The target was a bacterial DUF1801 domain-containing protein.

Target sequence: MTETRYGTFAELLADTNLEMRPVATALRELILDVHPEAVEVVRLGDRAATFGVGPKKMSEAHSYVLPYDNWVNLGFFWGANLDDPDSRLEGTGANMRHVKVRTLDEVADPTLRALIQEALAERQAAAGPTNGA

Starting antibody Fv, with heavy (HC) and light (LC) chains each numbered sequentially: VH: EVQLVQSGAEVKKPGSSVKVSCKASGYTFDDYSISWVRQAPGQGLEWMGEITPGFGDTYYAQKFQGRVTITADESTSTAYMELSSLRSEDTAVYYCARGPVFVNSPLDYWGQGTLVTVSS VL: NFMLTQPHSVSESPGKTVTISCTRSSGSIRDDAVQWYQQRPGSAPTTVIYRDYYRASGVPDRFSGSIDSSSNSASLTISGLKTEDEADYYCQSSDSSINVRVFGGGTKLTVL

Predicted starting complex, target first:
Amino acid sequence: MTETRYGTFAELLADTNLEMRPVATALRELILDVHPEAVEVVRLGDRAATFGVGPKKMSEAHSYVLPYDNWVNLGFFWGANLDDPDSRLEGTGANMRHVKVRTLDEVADPTLRALIQEALAERQAAAGPTNGA
Amino acid sequence: EVQLVQSGAEVKKPGSSVKVSCKASGYTFDDYSISWVRQAPGQGLEWMGEITPGFGDTYYAQKFQGRVTITADESTSTAYMELSSLRSEDTAVYYCARGPVFVNSPLDYWGQGTLVTVSS
Amino acid sequence: NFMLTQPHSVSESPGKTVTISCTRSSGSIRDDAVQWYQQRPGSAPTTVIYRDYYRASGVPDRFSGSIDSSSNSASLTISGLKTEDEADYYCQSSDSSINVRVFGGGTKLTVL
């Protein structure tokens, strides 16, 4: 039976397809470049790393990195609230959105950095100034 | 320990609705999705939909779109599935099951199931 | 969406090996992870294989999962069959772009 676990990004990569490991790593580095003090929680039960203003998933995380076999999702728990002028976001839910990132070159697209910046600002405003992390 | 405890069996008439509850304990309710899966007698598993509690994000199998409503009350850690316009073909055991918010991993904890019988 | 097709039933003798197939009708079997569940009569399903290959906690190493891209299918293999392996087995995959899960039709395994 699979249980919820926390771990390290290295453990997440160990379960990730070899070709996607550089993409996942680059996306993590991009998020940390935008938000160096992000609270990173690697959720092995979800096969994802979340990044937020605190450790809580839905209320405090602004972004996540979720590897698949042939792409990595750069995701936003509150993506529906983000300004998306280049129509990069996919998703059908009320709140969550993501971008499928297939290659290392795609990580350099400045629209991805812009989305992460919007997501950080959104969560900072919504979650308020809390040190509960 | 993680537990999902469902409401009791129901007998319903055609044309009515049923609402099944699923109370979760032993984990952070908002960190996971709750899926609803049904199984008609002698038949296979059929995924109906899911909710991410707190968000209210819901996703439905096309077969059930328009007849099923999945909700959650995070203050009581309880998810609900309501199926309307019941027919005899809706007689089944209805399970709730916990999964990660992202569907690439299994449904890891299941409720005990709720038998819904639709008969005149 | 896609369908997952499994044989309706398989049977084999104790000690032998059985393989249960799960064929995806459209899109690639590799697009999303495949889970395998075991269900005994009167019980909720339990996970035996997750993410194509990995055994769930407590599952014997005689259970294994595999992917065959050329036939667009996943397989559950049970070697050294025991009478306690008699159950229904379901594969499940998903379309993660729209958060939809899809179950196969299920396979009844009989151990004679």

All structures and binding effects described here, however plausible, were computed rather than measured.

## Variant 1: LC Arg51Lys

LC Arg51, in CDR-L2, formed a salt bridge with target Asp15 and lay against the like-charged target Arg47. The mutation Arg51Lys left predicted affinity as it was. Lysine lost the salt bridge and stayed beside Arg47, suggesting that the bridge contributed little. The starting design was kept.

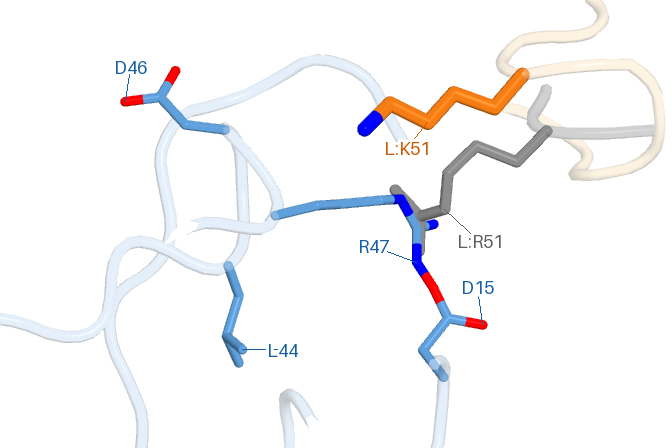
LC Arg51Lys near target Asp15 and Arg47, with the old side chain gray, the new one orange and target residues blue. In every panel, a dashed line is a polar contact in that particular model; the text counts only contacts that most of the models share.

## Variant 2: HC Val101Ile

HC Val101, in CDR-H3, touched target Met58 and Met96. With Val101Ile, the modelled complex held together as before. Isoleucine met the same methionines, so its extra carbon apparently added nothing useful, and valine stayed.

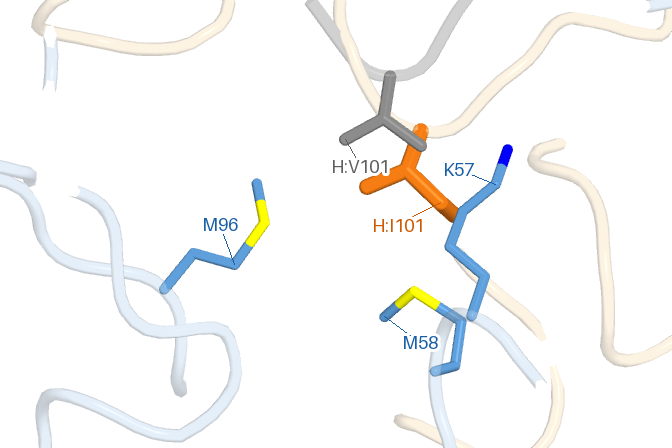
HC Val101Ile with target Lys57, Met58 and Met96.

## Variant 3: HC Asp30Phe

HC Asp30, in CDR-H1, only grazed target Met58. According to the prediction, Asp30Phe made the binder no better or worse at holding the target. The ring settled against Met58, but this contact may have been too peripheral to matter. The mutation was dropped.

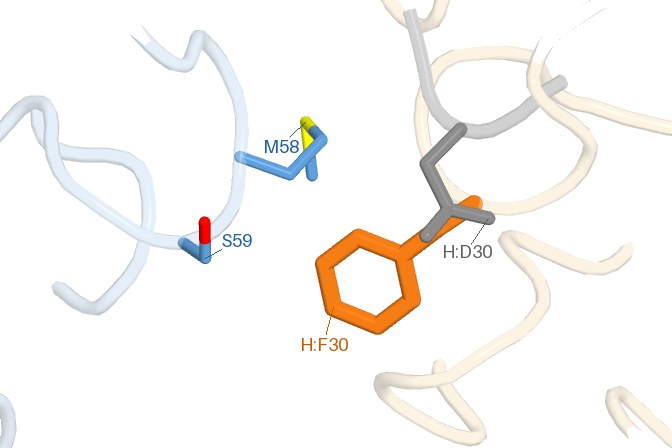
HC Asp30Phe with target Met58 and Ser59.

## Variant 4: HC Phe102Tyr

HC Phe102, in CDR-H3, sat among target Asp46, Ala48, Tyr64, Leu66 and Phe77. Phe102Tyr greatly improved predicted affinity, and this variant became the best design so far.

Tyrosine kept the same neighbours, but the pose shifted. HC Asp31 gained contact with target Met58 and a hydrogen bond to its backbone, HC Val2 reached target Glu3, and HC Tyr32 stopped resting on target Thr4. The hydroxyl may have suited the pocket's polar edge, though it made no hydrogen bond to the target here, and the local contacts did not explain so large a gain.

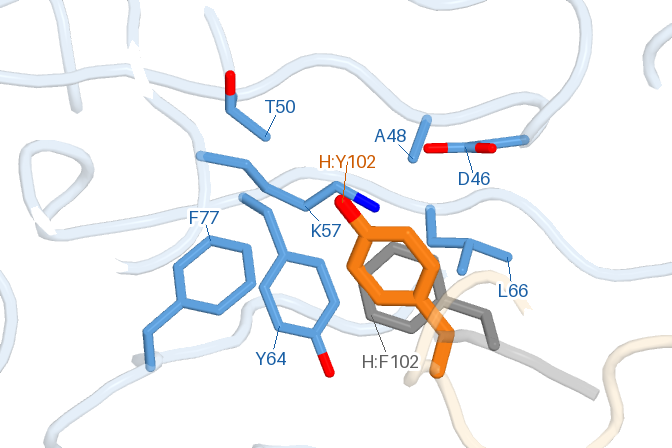
HC Phe102Tyr among target Asp46, Ala48, Tyr64, Leu66 and Phe77.

## Variant 5: LC Ser97Lys

LC Ser97, in CDR-L3, hydrogen-bonded through its backbone to target Thr92. After Ser97Lys, the complex was computed to be about as stable as the best design so far. Lysine only brushed Thr92, so the bond seemed dispensable. Serine was retained.

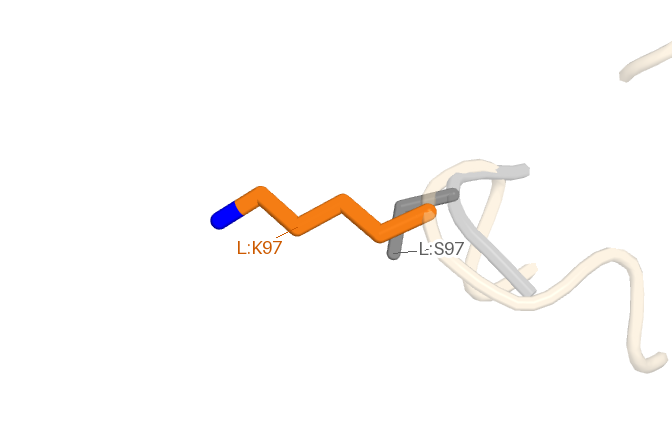
LC Ser97Lys, with no target residue near enough to draw.

## Variant 6: LC Asp31Ile

LC Asp31, in CDR-L1, made glancing contact with target Trp71 and Lys100. In the prediction, Asp31Ile neither tightened nor loosened the binder's hold. Isoleucine found no lasting partner, consistent with a position at the rim of the interface, and was not kept.

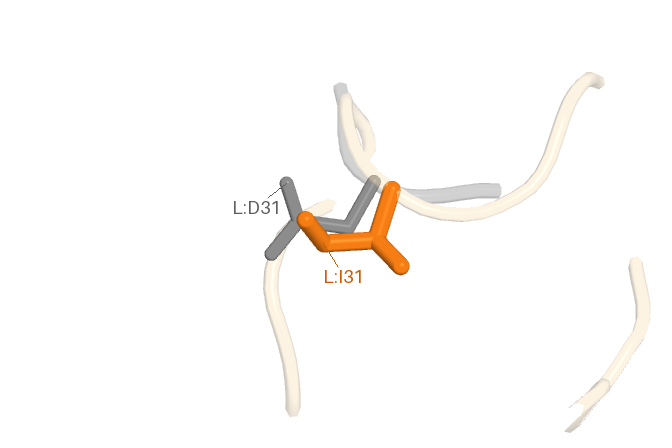
LC Asp31Ile, with the old binder laid onto the new pose and no target residue near enough to draw.

## Variant 7: HC Pro100Gly

HC Pro100, in CDR-H3, rested on target Asp46, and its backbone hydrogen-bonded to target Lys57. Pro100Gly weakened predicted affinity and was discarded. Glycine kept neither contact. Removing the proline ring probably cost contact surface and also loosened the loop carrying HC Tyr102.

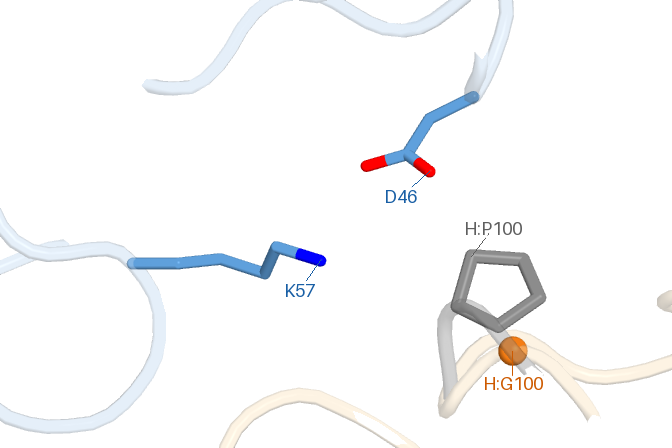
HC Pro100Gly with target Asp46 and Lys57.

## Variant 8: HC Asp57Trp

HC Asp57, in CDR-H2, touched target Ala94 and hydrogen-bonded to target Asn95. Owing to Asp57Trp, the modelled complex weakened, so aspartate stayed. Tryptophan spread across target Met58, Trp78, Ala94 and Asn95 but lost the hydrogen bond, while HC Phe55 lost contact with target Phe77 and Asn95. The bulky indole likely disturbed its neighbour's fit.

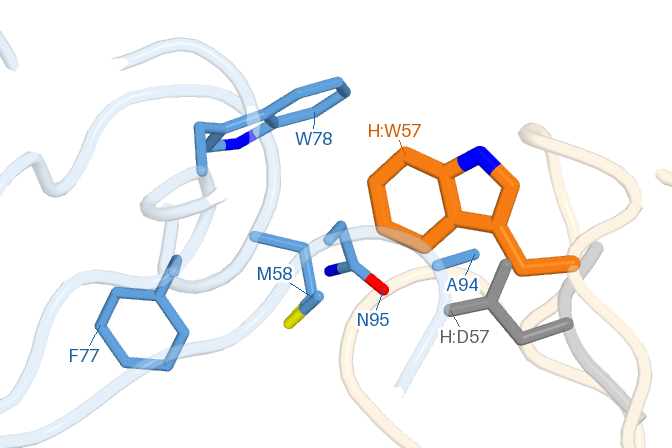
HC Asp57Trp with target Met58, Trp78, Ala94 and Asn95.

## Variant 9: HC Thr28Arg

HC Thr28, in CDR-H1, had no persistent contact with the target. The binder was predicted to hold on about equally well with Thr28Arg. Arginine came near the like-charged target Lys56, which offered it no obvious benefit, and the mutation was set aside.

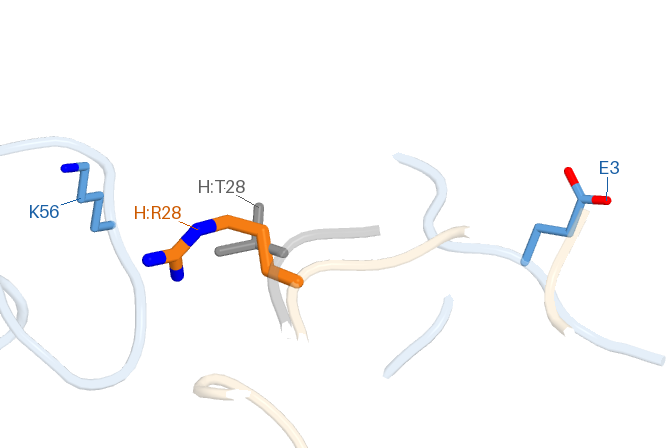
HC Thr28Arg with target Glu3 and Lys56.

## Variant 10: LC Asn99Asp

LC Asn99, in CDR-L3, lay just within reach of target Thr92 and Gly93. Asn99Asp improved predicted affinity and joined HC Phe102Tyr in the best design so far.

Aspartate sat against Thr92 and hydrogen-bonded to both its backbone and its side chain. Elsewhere, HC Asp57 gained contact with target Gly93 and Asn95, and HC Tyr102 hydrogen-bonded to target Asp46. A carboxylate accepts hydrogen bonds more strongly than an amide, which plausibly helped secure this target loop.

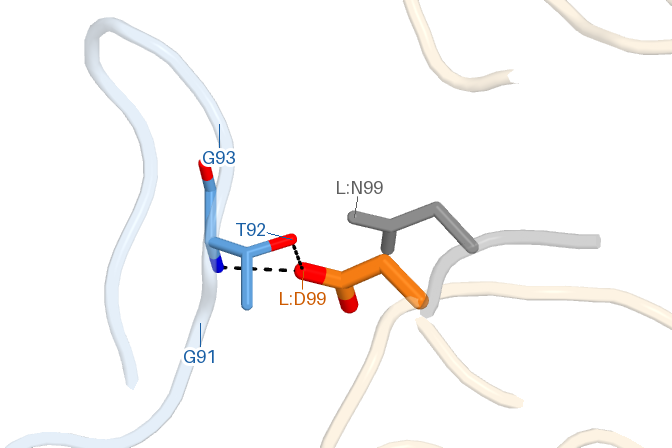
LC Asn99Asp with target Gly91, Thr92 and Gly93.

## Variant 11: LC Tyr54Arg

LC Tyr54, in CDR-L2, lay against target Asp15 and Arg47 and hydrogen-bonded to the Asp15 backbone. As a result of Tyr54Arg, the computed complex weakened, and tyrosine was retained.

Arginine kept the hydrogen bond and formed a salt bridge with target Asp69, but LC Arg30 lost its own bridge to that residue. The variant seemed merely to trade bridges while giving up packing against Asp15 and putting positive charge beside Arg47.

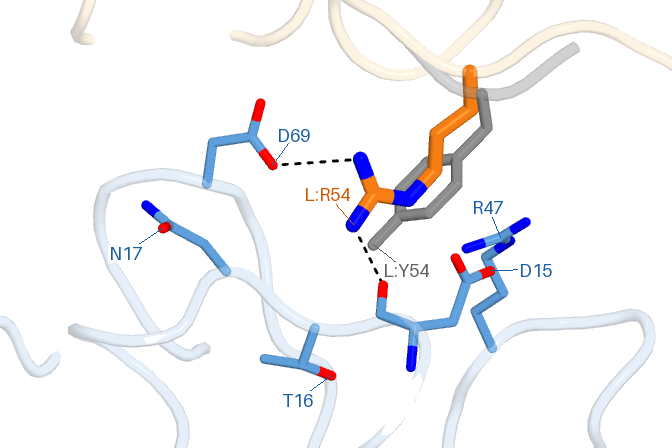
LC Tyr54Arg with target Asp15, Arg47 and Asp69.

## Variant 12: LC Asp31Ser

In the best design so far, the backbone of LC Asp31 hydrogen-bonded to target Lys100. According to the prediction, Asp31Ser left the binder's grip about the same. Serine preserved the bond, which presumably needed no particular side chain. The mutation was not carried forward.

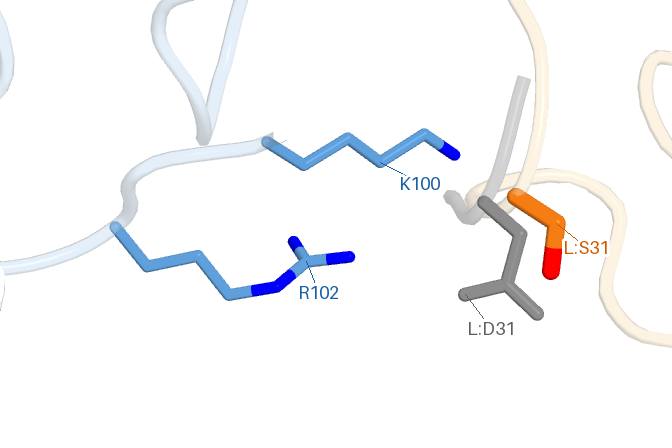
LC Asp31Ser with target Lys100 and Arg102.

## Variant 13: LC Ile98Arg

LC Ile98, in CDR-L3, skimmed target Thr92. Ile98Arg left expected affinity essentially unchanged. Arginine touched Thr92 just as lightly, so neither side chain appeared to contribute much, and isoleucine stayed.

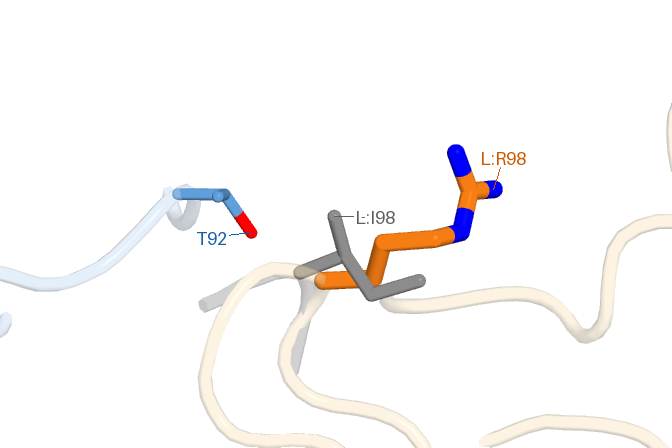
LC Ile98Arg with target Thr92.

## Variant 14: HC Asp57Trp with LC Asp99 present

HC Asp57 now touched target Gly93, Ala94 and Asn95, hydrogen-bonding to the backbone of the latter two and to the Asn95 side chain. With Asp57Trp, the modelled complex again weakened, and the mutation was dropped.

Tryptophan reached target Trp78 but made none of those bonds, and HC Phe55 lost contact with target Phe77, Asn95 and Met96. In both backgrounds, added bulk apparently failed to repay the lost hydrogen bonding and disturbed packing.

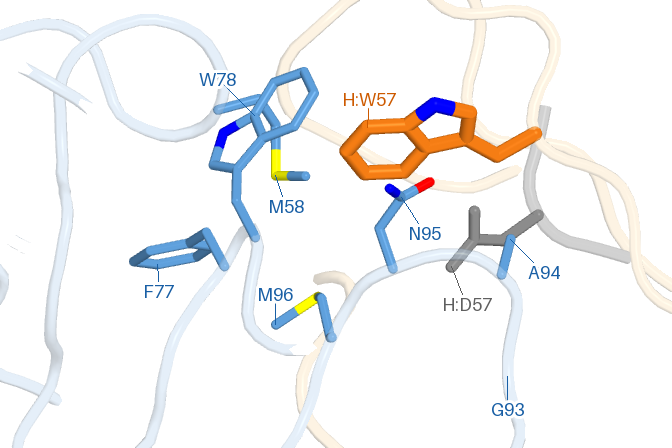
HC Asp57Trp with target Trp78, Gly93, Ala94, Asn95 and Met96.

## Variant 15: HC Val103Gly

HC Val103, in CDR-H3, leaned on target His98, and its backbone hydrogen-bonded to target Tyr68. Val103Gly was predicted to make the binder far worse at holding the target and was discarded.

Glycine lost both contacts. HC Tyr102 also parted from target Lys57, and HC Asp57 lost packing against target Gly93 and Asn95. Since even the backbone bond disappeared, valine probably helped maintain the loop's shape.

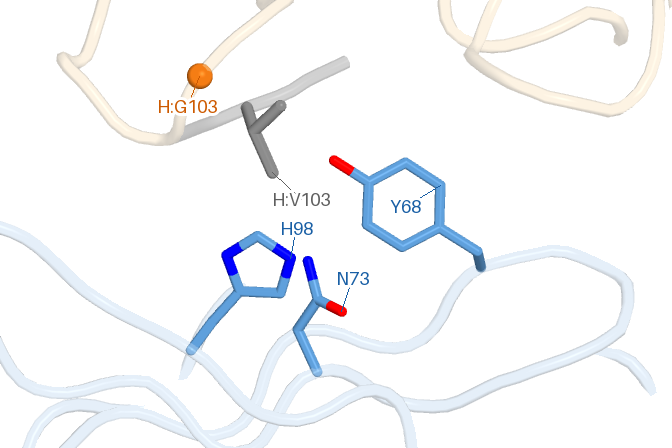
HC Val103Gly with target Tyr68, Asn73 and His98.

## Variant 16: HC Phe55Leu

HC Phe55, in CDR-H2, occupied a largely hydrophobic patch of target Met58, Phe77, Trp78, Asn95 and Met96. Phe55Leu improved predicted affinity and was carried forward.

Leucine kept the hydrophobic partners and hydrogen-bonded through its backbone to Asn95, while HC Asp57 gained a bond to the Met96 backbone. The smaller side chain may have let CDR-H2 sit closer to this loop, outweighing the contacts lost between HC Val101 and target Met96 and between HC Val103 and target His98.

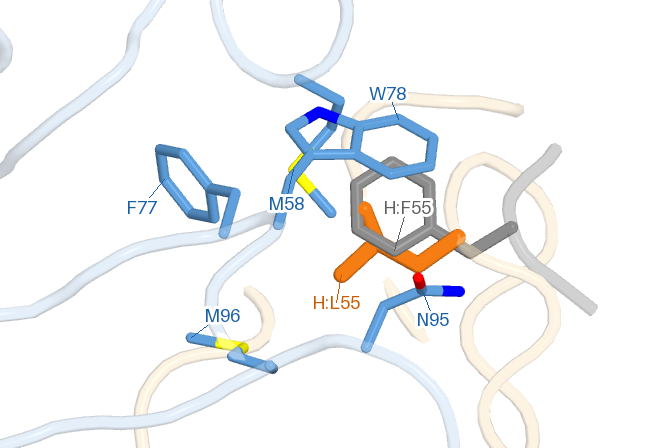
HC Phe55Leu with target Met58, Phe77, Trp78, Asn95 and Met96.

## Final design

The best design overall was variant 16, combining HC Phe102Tyr, LC Asn99Asp and HC Phe55Leu. It was predicted to bind far better than the start, with a confidently modelled interface.

Final sequence: VH: EVQLVQSGAEVKKPGSSVKVSCKASGYTFDDYSISWVRQAPGQGLEWMGEITPGLGDTYYAQKFQGRVTITADESTSTAYMELSSLRSEDTAVYYCARGPVYVNSPLDYWGQGTLVTVSS VL: NFMLTQPHSVSESPGKTVTISCTRSSGSIRDDAVQWYQQRPGSAPTTVIYRDYYRASGVPDRFSGSIDSSSNSASLTISGLKTEDEADYYCQSSDSSIDVRVFGGGTKLTVL

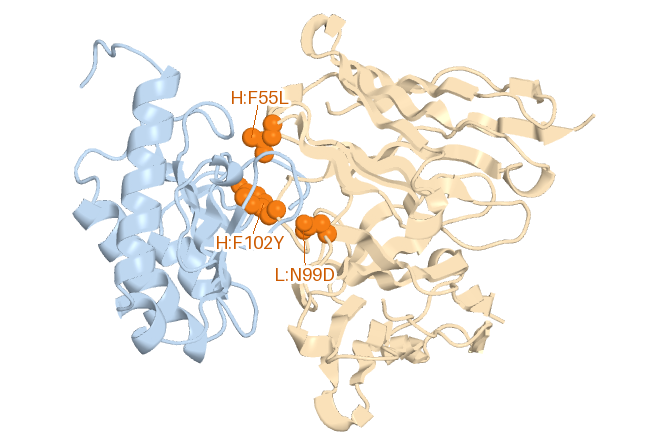
The final complex, with the target pale blue, the binder pale orange and side chains that differ from the start as orange spheres.

## What the predictions favored

In CDR-H3, the predictions favored tyrosine over phenylalanine at HC 102, against target Asp46, Tyr64, Leu66 and Phe77, supported by the conformationally restricted HC Pro100 and Val103. At HC 55, a medium-sized aliphatic side chain suited the patch around target Met58 and Trp78. Aspartates at HC 57 and LC 99 supplied compact hydrogen-bond acceptors for the target loop from Thr92 to Met96, and tyrosine at LC 54 suited target Asp15 and Arg47.

The predictions disfavored glycine at HC 100 or 103, tryptophan at HC 57 and arginine at LC 54. Adding hydrophobic bulk or positive charge at lightly engaged positions brought no computed gain.